A surface that mixes greasy side chains, charges and stretches of bare backbone poses a chemical problem: a binder must cover the nonpolar parts without leaving buried polar groups short of partners. Here that surface spans helices, strands and loops of a type II toxin-antitoxin system RelE/ParE family toxin from an unclassified Rhizobium, and the binder is a nanobody. All structures and binding effects are computed rather than measured, and may be mistaken.

Target sequence: MTRPLIVHPDAAEELNQLYDYIAEQAGPARAWMYVSAIRSFLNDLCTYPERGSLRGGVVQGLRIIGFRRRLSIAFVARENYVLVLGFFYAGRNIDPTLLTERVRSTTSR

Starting nanobody: EVQLVESGGGLVQAGESLRLSCAASGSIASANSVGWYRQPPGKQREGVAAIMPVDITLYAESVKGRFAISKANAKNTVYLQMNSLRPEDTAVYYCKVAEFPFLYWGQGTQVTVSS

Co-folded model of the target and the binder:
Amino acid sequence: MTRPLIVHPDAAEELNQLYDYIAEQAGPARAWMYVSAIRSFLNDLCTYPERGSLRGGVVQGLRIIGFRRRLSIAFVARENYVLVLGFFYAGRNIDPTLLTERVRSTTSR
Amino acid sequence: EVQLVESGGGLVQAGESLRLSCAASGSIASANSVGWYRQPPGKQREGVAAIMPVDITLYAESVKGRFAISKANAKNTVYLQMNSLRPEDTAVYYCKVAEFPFLYWGQGTQVTVSS
Repeated sequence: MTRPLIVHPDAAEELNQLYDYIAEQAGPARAWMYVSAIRSFLNDLCTYPERGSLRGGVVQGLRIIGFRRRLSIAFVARENYVLVLGFFYAGRNIDPTLLTERVRSTTSR
Repeated sequence: EVQLVESGGGLVQAGESLRLSCAASGSIASANSVGWYRQPPGKQREGVAAIMPVDITLYAESVKGRFAISKANAKNTVYLQMNSLRPEDTAVYYCKVAEFPFLYWGQGTQVTVSS
């Protein structure tokens, strides 16, 4: 069963910044290829959301999964959706306070 | 490429309401998110409200219970109903549409709330 993919607006900004960075460094074709691979990976994640390393702490159910060694993806799996909370590229520290704020701002209906 | 045009801003007194509209040049039904940001005078732009798929909404704590976001897919329009306005709500309000990995921004509409 495939749950819908929800990307937090601030995570979407992080992904846009990554796209722009790769497009500037290596051209738009390579940026599209990389982002397309992320898309496919996220779709697989919606099918098998119990992947990645479950992190204890203030964000219940938080998981971190790596993509091609340079990207860490923070997400939570809920009964009715998978919520992507952040993209952390090139060794950026995964900030638990930022992730907590993003989860708490989200309202489910 | 999606073009976004905000409207409905203006000068109002504290306690009054305004409704902002954001008309999109293309479909927003499949957008990853649609929402509103604001930039108060001399401050950084901050998120206000967003709609994501399956009716998931997001509100800044400072506006919860006072603001309501909605969209009309048939009109490709996003709305922000702003009730019980306060002087600290004074800002330029921007519409944003995210279509992974791209972001589209409107030009902004000024909202000024006087005491």

Numbering runs sequentially along each chain, with no antibody scheme. Mutations are always in the binder, and each variant is made from and compared with the working design, the best so far.

In CDR2, M52 rests against target I6 and P9. In CDR3, P101 touches target Y19 and V35, and its backbone hydrogen-bonds to target N16. What do M52F and P101L do together?

Prediction: A large loss. The variant has no reliable bound pose. A bulkier ring at 52 may crowd the interface, or removing proline may loosen CDR3, but the two effects cannot be separated.

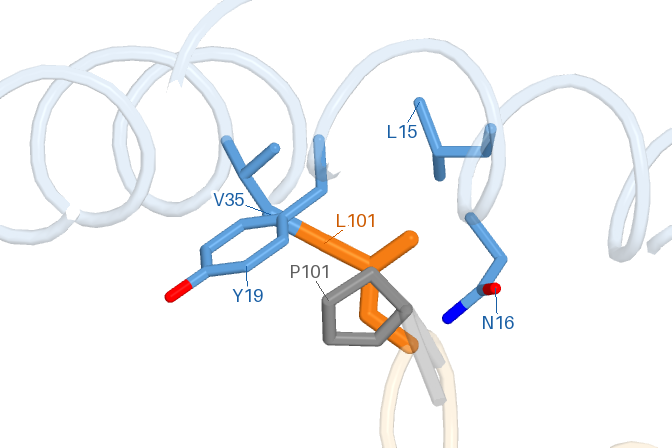
P101L is shown with target L15, N16, Y19 and V35; in the close-ups, old side chains are gray, new ones orange and target residues blue. Here and below, any dashes link polar atoms that lie close in one sampled model; a bond that most other predictions lack is treated as absent in the text.

Within CDR2, D55 touches target R109, and L58 lies against target H8, P9 and S105. How does a variant with D55E and L58P fare?

Prediction: The pair is computed to be unfavorable. E55 finds no stable partner, while P58 meets target P9, S105 and T106. Binder T57 loses its backbone hydrogen bond with target T107, suggesting that proline distorts the neighboring chain.

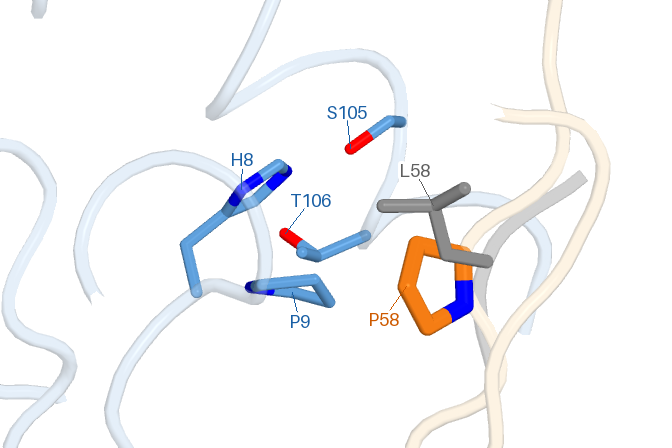
L58P is shown with target H8, P9, S105 and T106.

Binder D55 contacts target R109, and F102 in CDR3 leans on target Y19 and W32. What follows from D55G with F102V?

Prediction: A loss. G55 only grazes target T107 and R109, and V102 merely brushes target N16. Valine is probably too short to reach the aromatic patch, though glycine may also make CDR2 floppier.

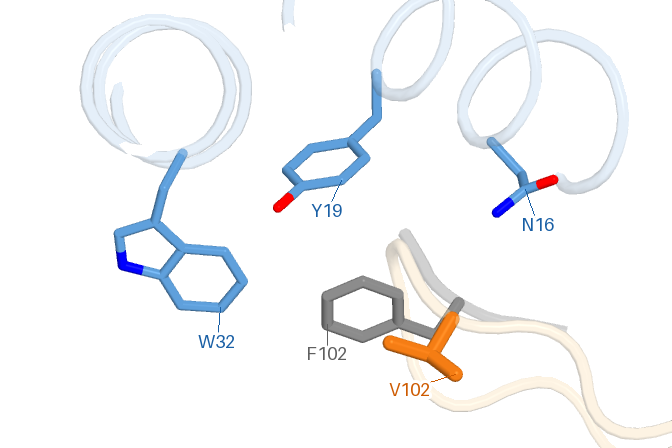
F102V is shown with target N16, Y19 and W32.

T57 pairs its backbone with target T107, next to L58 on target H8, P9 and S105. What is the effect of T57S and L58H?

Prediction: This variant is computed to be unfavorable. H58 hydrogen-bonds to target S105, but the backbone pairing at 57 disappears, as does a bond from framework Y37 to target E13. One new polar contact apparently cannot make up for them.

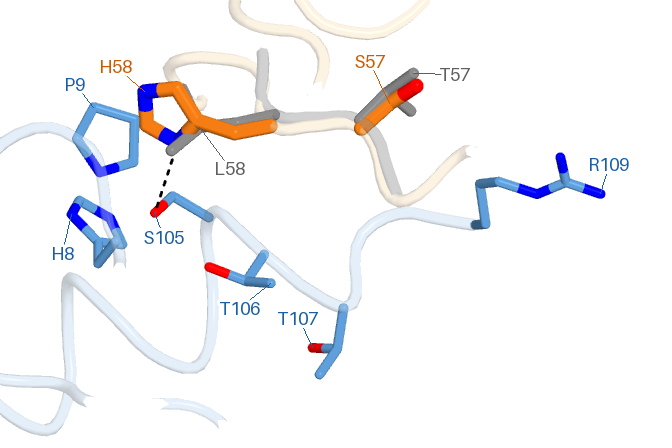
L58H and T57S are shown with target H8, P9, S105, T106, T107 and R109.

N32 in CDR1 has no lasting contact with the target, while L58 touches target H8, P9 and S105. Where do N32D and L58N lead?

Prediction: To a gain, and both mutations enter the working design. D32 forms a salt bridge with target R39. N58 hydrogen-bonds to target H8, S105 and T106 while staying against P9. A compact amide that both donates and accepts hydrogen bonds plausibly suits this polar spot better than leucine, proline or histidine, although the credit may be shared with D32.

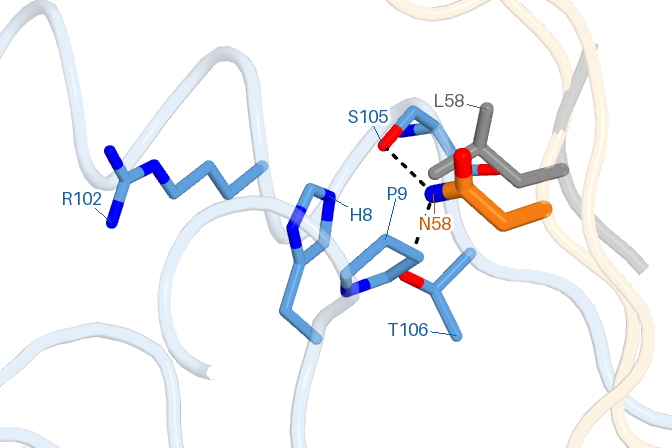
L58N is shown with target H8, P9, R102, S105 and T106.

In CDR2, P53 touches target I6, and V54 touches target P4. What happens with P53K and V54L?

Prediction: No appreciable change, so neither is kept. L54 reaches both target P4 and I6, but K53 only skims target L5 and I6, and binder I56 loses target S108. Small gains and losses may cancel.

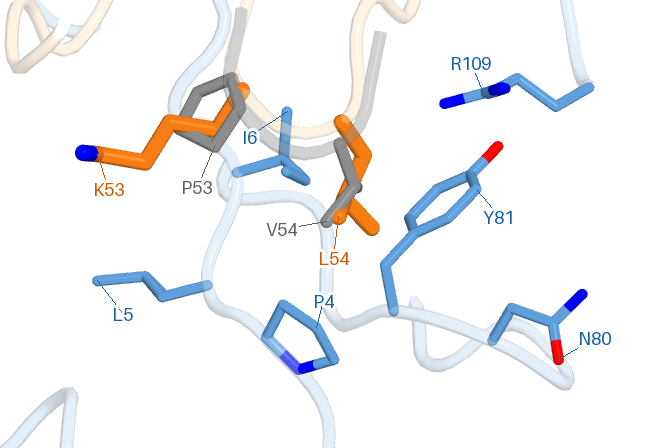
V54L and P53K are shown with target P4, L5, I6, N80, Y81 and R109.

Binder T57 bonds to target T107 backbone to backbone. What does T57K do on its own?

Prediction: It is computed to be neutral and is set aside. K57 preserves the pairing, and its backbone makes a further hydrogen bond to target T107. A main-chain interaction can evidently survive a very different side chain.

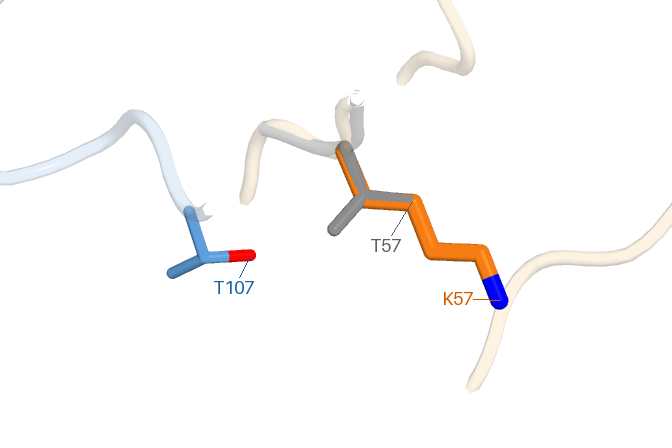
T57K is shown with target T107.

The ring of binder P53 sits against target I6. How does P53L alone compare?

Prediction: About level, and proline stays. L53 makes only glancing contact with target L5 and I6. As with lysine, weakening this contact costs little, so it is probably peripheral.

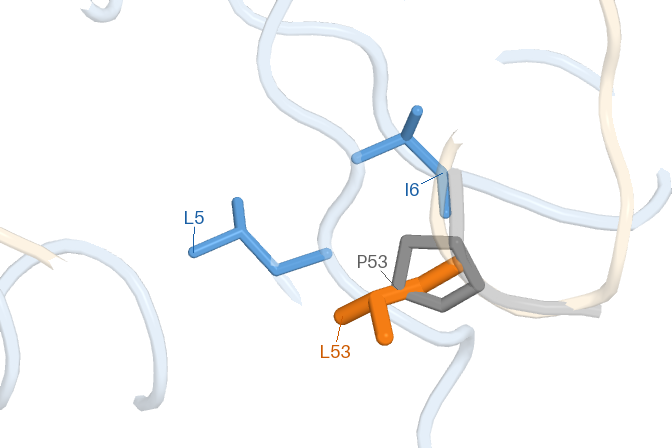
P53L is shown with target L5 and I6.

Y59 in CDR2 shares a backbone hydrogen bond with target S105. What comes of Y59L?

Prediction: Neither gain nor loss, and the working design stands. L59 makes the same bond, which suggests that the tyrosine ring contributes little.

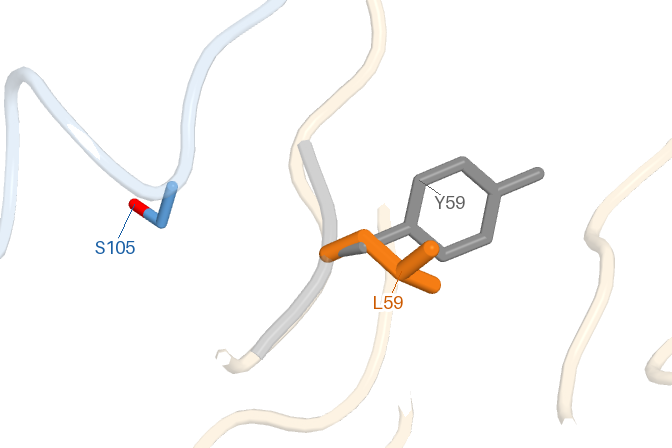
Y59L is shown with target S105.

L103 in CDR3 lies against target E13 and N16 on a helix. What is the result of L103V?

Prediction: The mutation is computed to be favorable and is carried forward. V103 contacts target A12 and N16, and its backbone hydrogen-bonds to N16. Binder F100 gains target V35, and P101 gains target L15 and a backbone bond with N16. The shorter side chain seems to let the loop settle against the helices, outweighing the lost salt bridge between binder K96 and target E13.

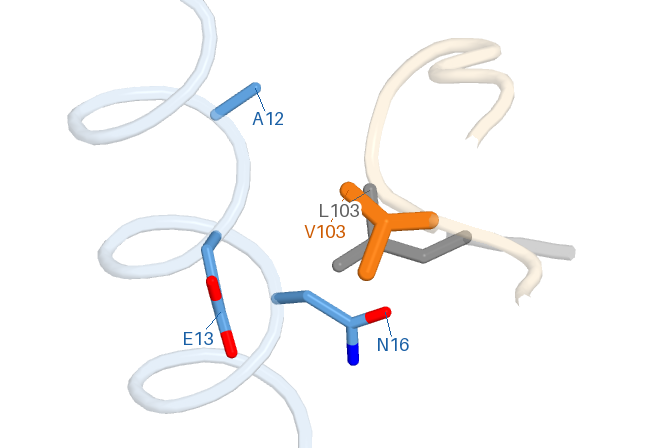
L103V is shown with target A12, E13 and N16.

I56 in CDR2 nestles against target I6 and Y81, while F102 now touches target N16, Y19 and W32. How do I56N and F102N fare?

Prediction: They are computed to be strongly unfavorable, and no dependable pose emerges. Each puts a polar amide against a largely nonpolar patch, so either or both could be responsible.

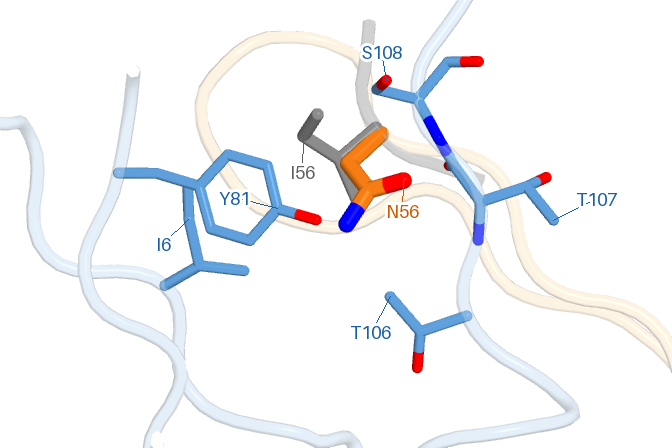
I56N, laid onto the working design's pose, is shown with target I6, Y81, T106, T107 and S108.

Y59 pairs with the backbone of target S105. P101 now contacts target L15, W32 and V35 and bonds to the backbone of N16. What do Y59S and P101I bring?

Prediction: A large loss. S59 keeps its bond and I101 touches target L15, Y19, W32 and V35, although binder F102 leaves target Y19 and N58 loses its bond to target T106. These contacts hardly explain so steep a fall. Since position 59 tolerates leucine, and the earlier variant lacking P101 also fares badly, proline's rigidity is a reasonable suspect.

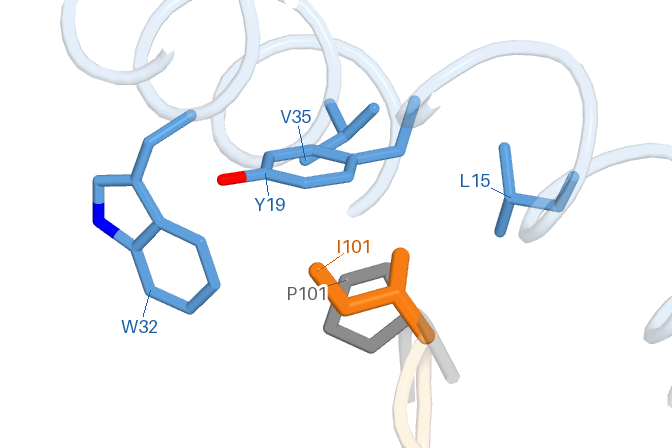
P101I is shown with target L15, Y19, W32 and V35.

Binder I56 covers target I6 and Y81, and F102 meets target N16, Y19 and W32. What if I56N is paired with F102L?

Prediction: The loss is again large, with no trustworthy pose. Keeping 102 nonpolar does not rescue the variant. That casts suspicion on N56, though leucine may also be a poor substitute for the aromatic ring.

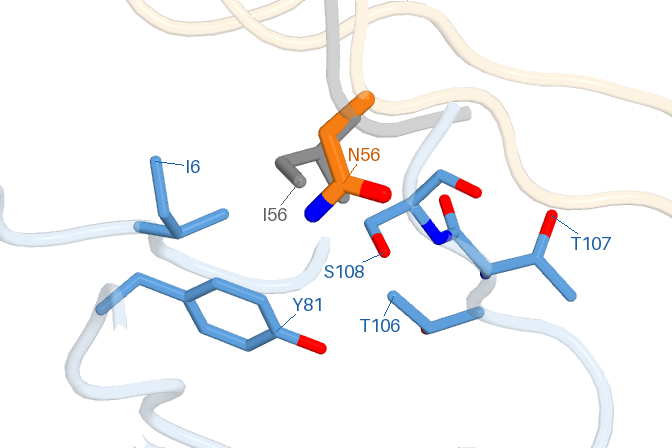
I56N, placed on the working design's pose, is shown with target I6, Y81, T106, T107 and S108.

T57 hydrogen-bonds to target T107, including through the backbone, and Y59 pairs with the backbone of target S105. What is the outcome of T57Y with Y59N?

Prediction: The pair is computed to be favorable and joins the working design. Both backbone pairings persist, Y57 lies against target R109, and binder D55 gains a backbone bond with R109. Binder P101 gives up its backbone bond with target N16. A flat ring is a good partner for arginine and may steady the end of the target chain, but a contribution from N59 cannot be excluded.

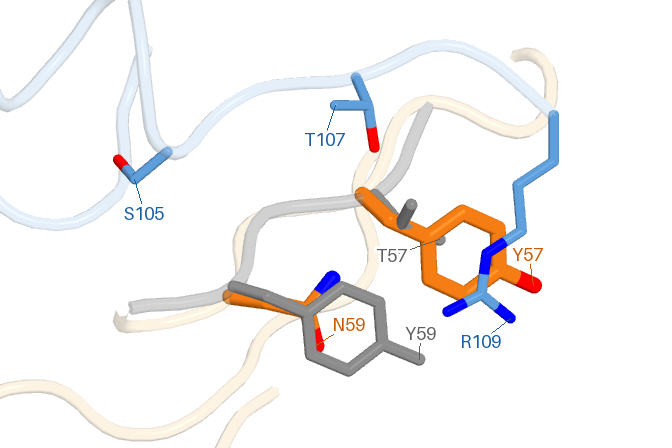
T57Y and Y59N are shown with target S105, T107 and R109.

P53 touches target I6, and F102 now rests on target Y19. How does the design respond to P53T and F102Y?

Prediction: With a loss. T53 scarcely reaches target I6. Y102 adds a hydrogen bond to target Y19, but binder V103 loses target A12 and its bond to N16. Because other replacements at 53 are tolerated, the likelier cause is the new hydroxyl shifting CDR3.

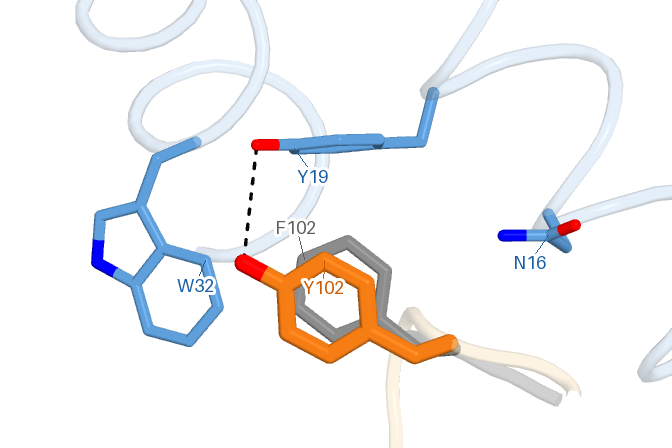
F102Y is shown with target N16, Y19 and W32.

Y57 pairs with target T107 and touches R109, while F102 contacts target Y19. What do Y57Q and F102M do?

Prediction: Together they are computed to be strongly unfavorable. Q57 keeps the backbone bond but lets go of target R109, and M102 only brushes target N16 and Y19. Binder V103 also loses its hold on target A12 and its bond to N16. Removing both rings probably weakens both ends of the interface.

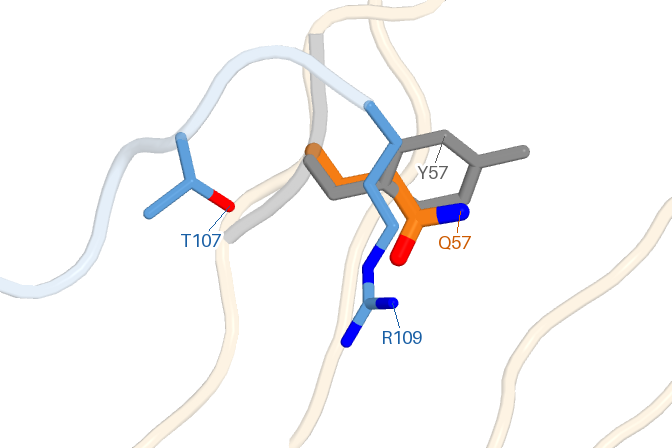
Y57Q is shown with target T107 and R109.

Binder I56 sits among target I6, Y81 and S108. What difference does I56L make?

Prediction: Essentially none, and isoleucine is retained. L56 keeps those neighbors and adds target T106, while binder N58 loses its bond to T106. Nonpolar bulk seems to matter more here than exact branching.

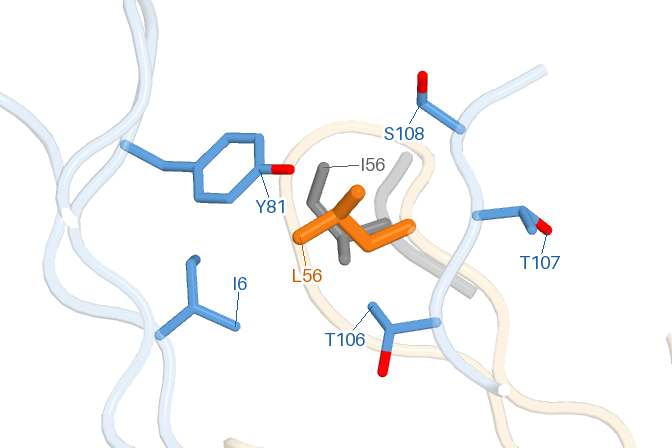
I56L is shown with target I6, Y81, T106, T107 and S108.

The best design overall carries N32D, T57Y, L58N, Y59N and L103V. It shows a large predicted gain over the start, with a confidently modelled interface.

Final nanobody: EVQLVESGGGLVQAGESLRLSCAASGSIASADSVGWYRQPPGKQREGVAAIMPVDIYNNAESVKGRFAISKANAKNTVYLQMNSLRPEDTAVYYCKVAEFPFVYWGQGTQVTVSS

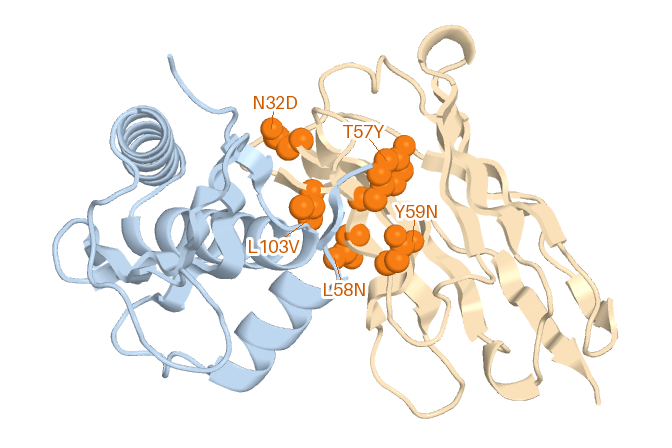
The final complex is shown with the target pale blue, the binder pale orange and the side chains that differ from the start as orange spheres.

The predictions favor a binder that holds two regions of this target. Along target S105 to R109, they favor backbone pairing from binder positions 55, 57 and 59, with a ring at 57 beside target R109 and a small amide at 58 bonding to target H8, S105 and T106. Position 56 suits isoleucine or leucine against target I6 and Y81, while 53 and 59 accept some variety.

On the helices, they favor nonpolar CDR3 side chains: F100 and P101 against target L15 and V35, phenylalanine at 102 against target Y19, and a compact valine at 103 near target A12 and N16. Salt bridges look less important, since neither binder D32 nor K96 retains one in the final model.

The changes to avoid, each seen only alongside another mutation, are asparagine at 56, proline or histidine at 58, and replacement of P101 or F102. Even tyrosine at 102, with its extra hydrogen bond, comes with a predicted loss.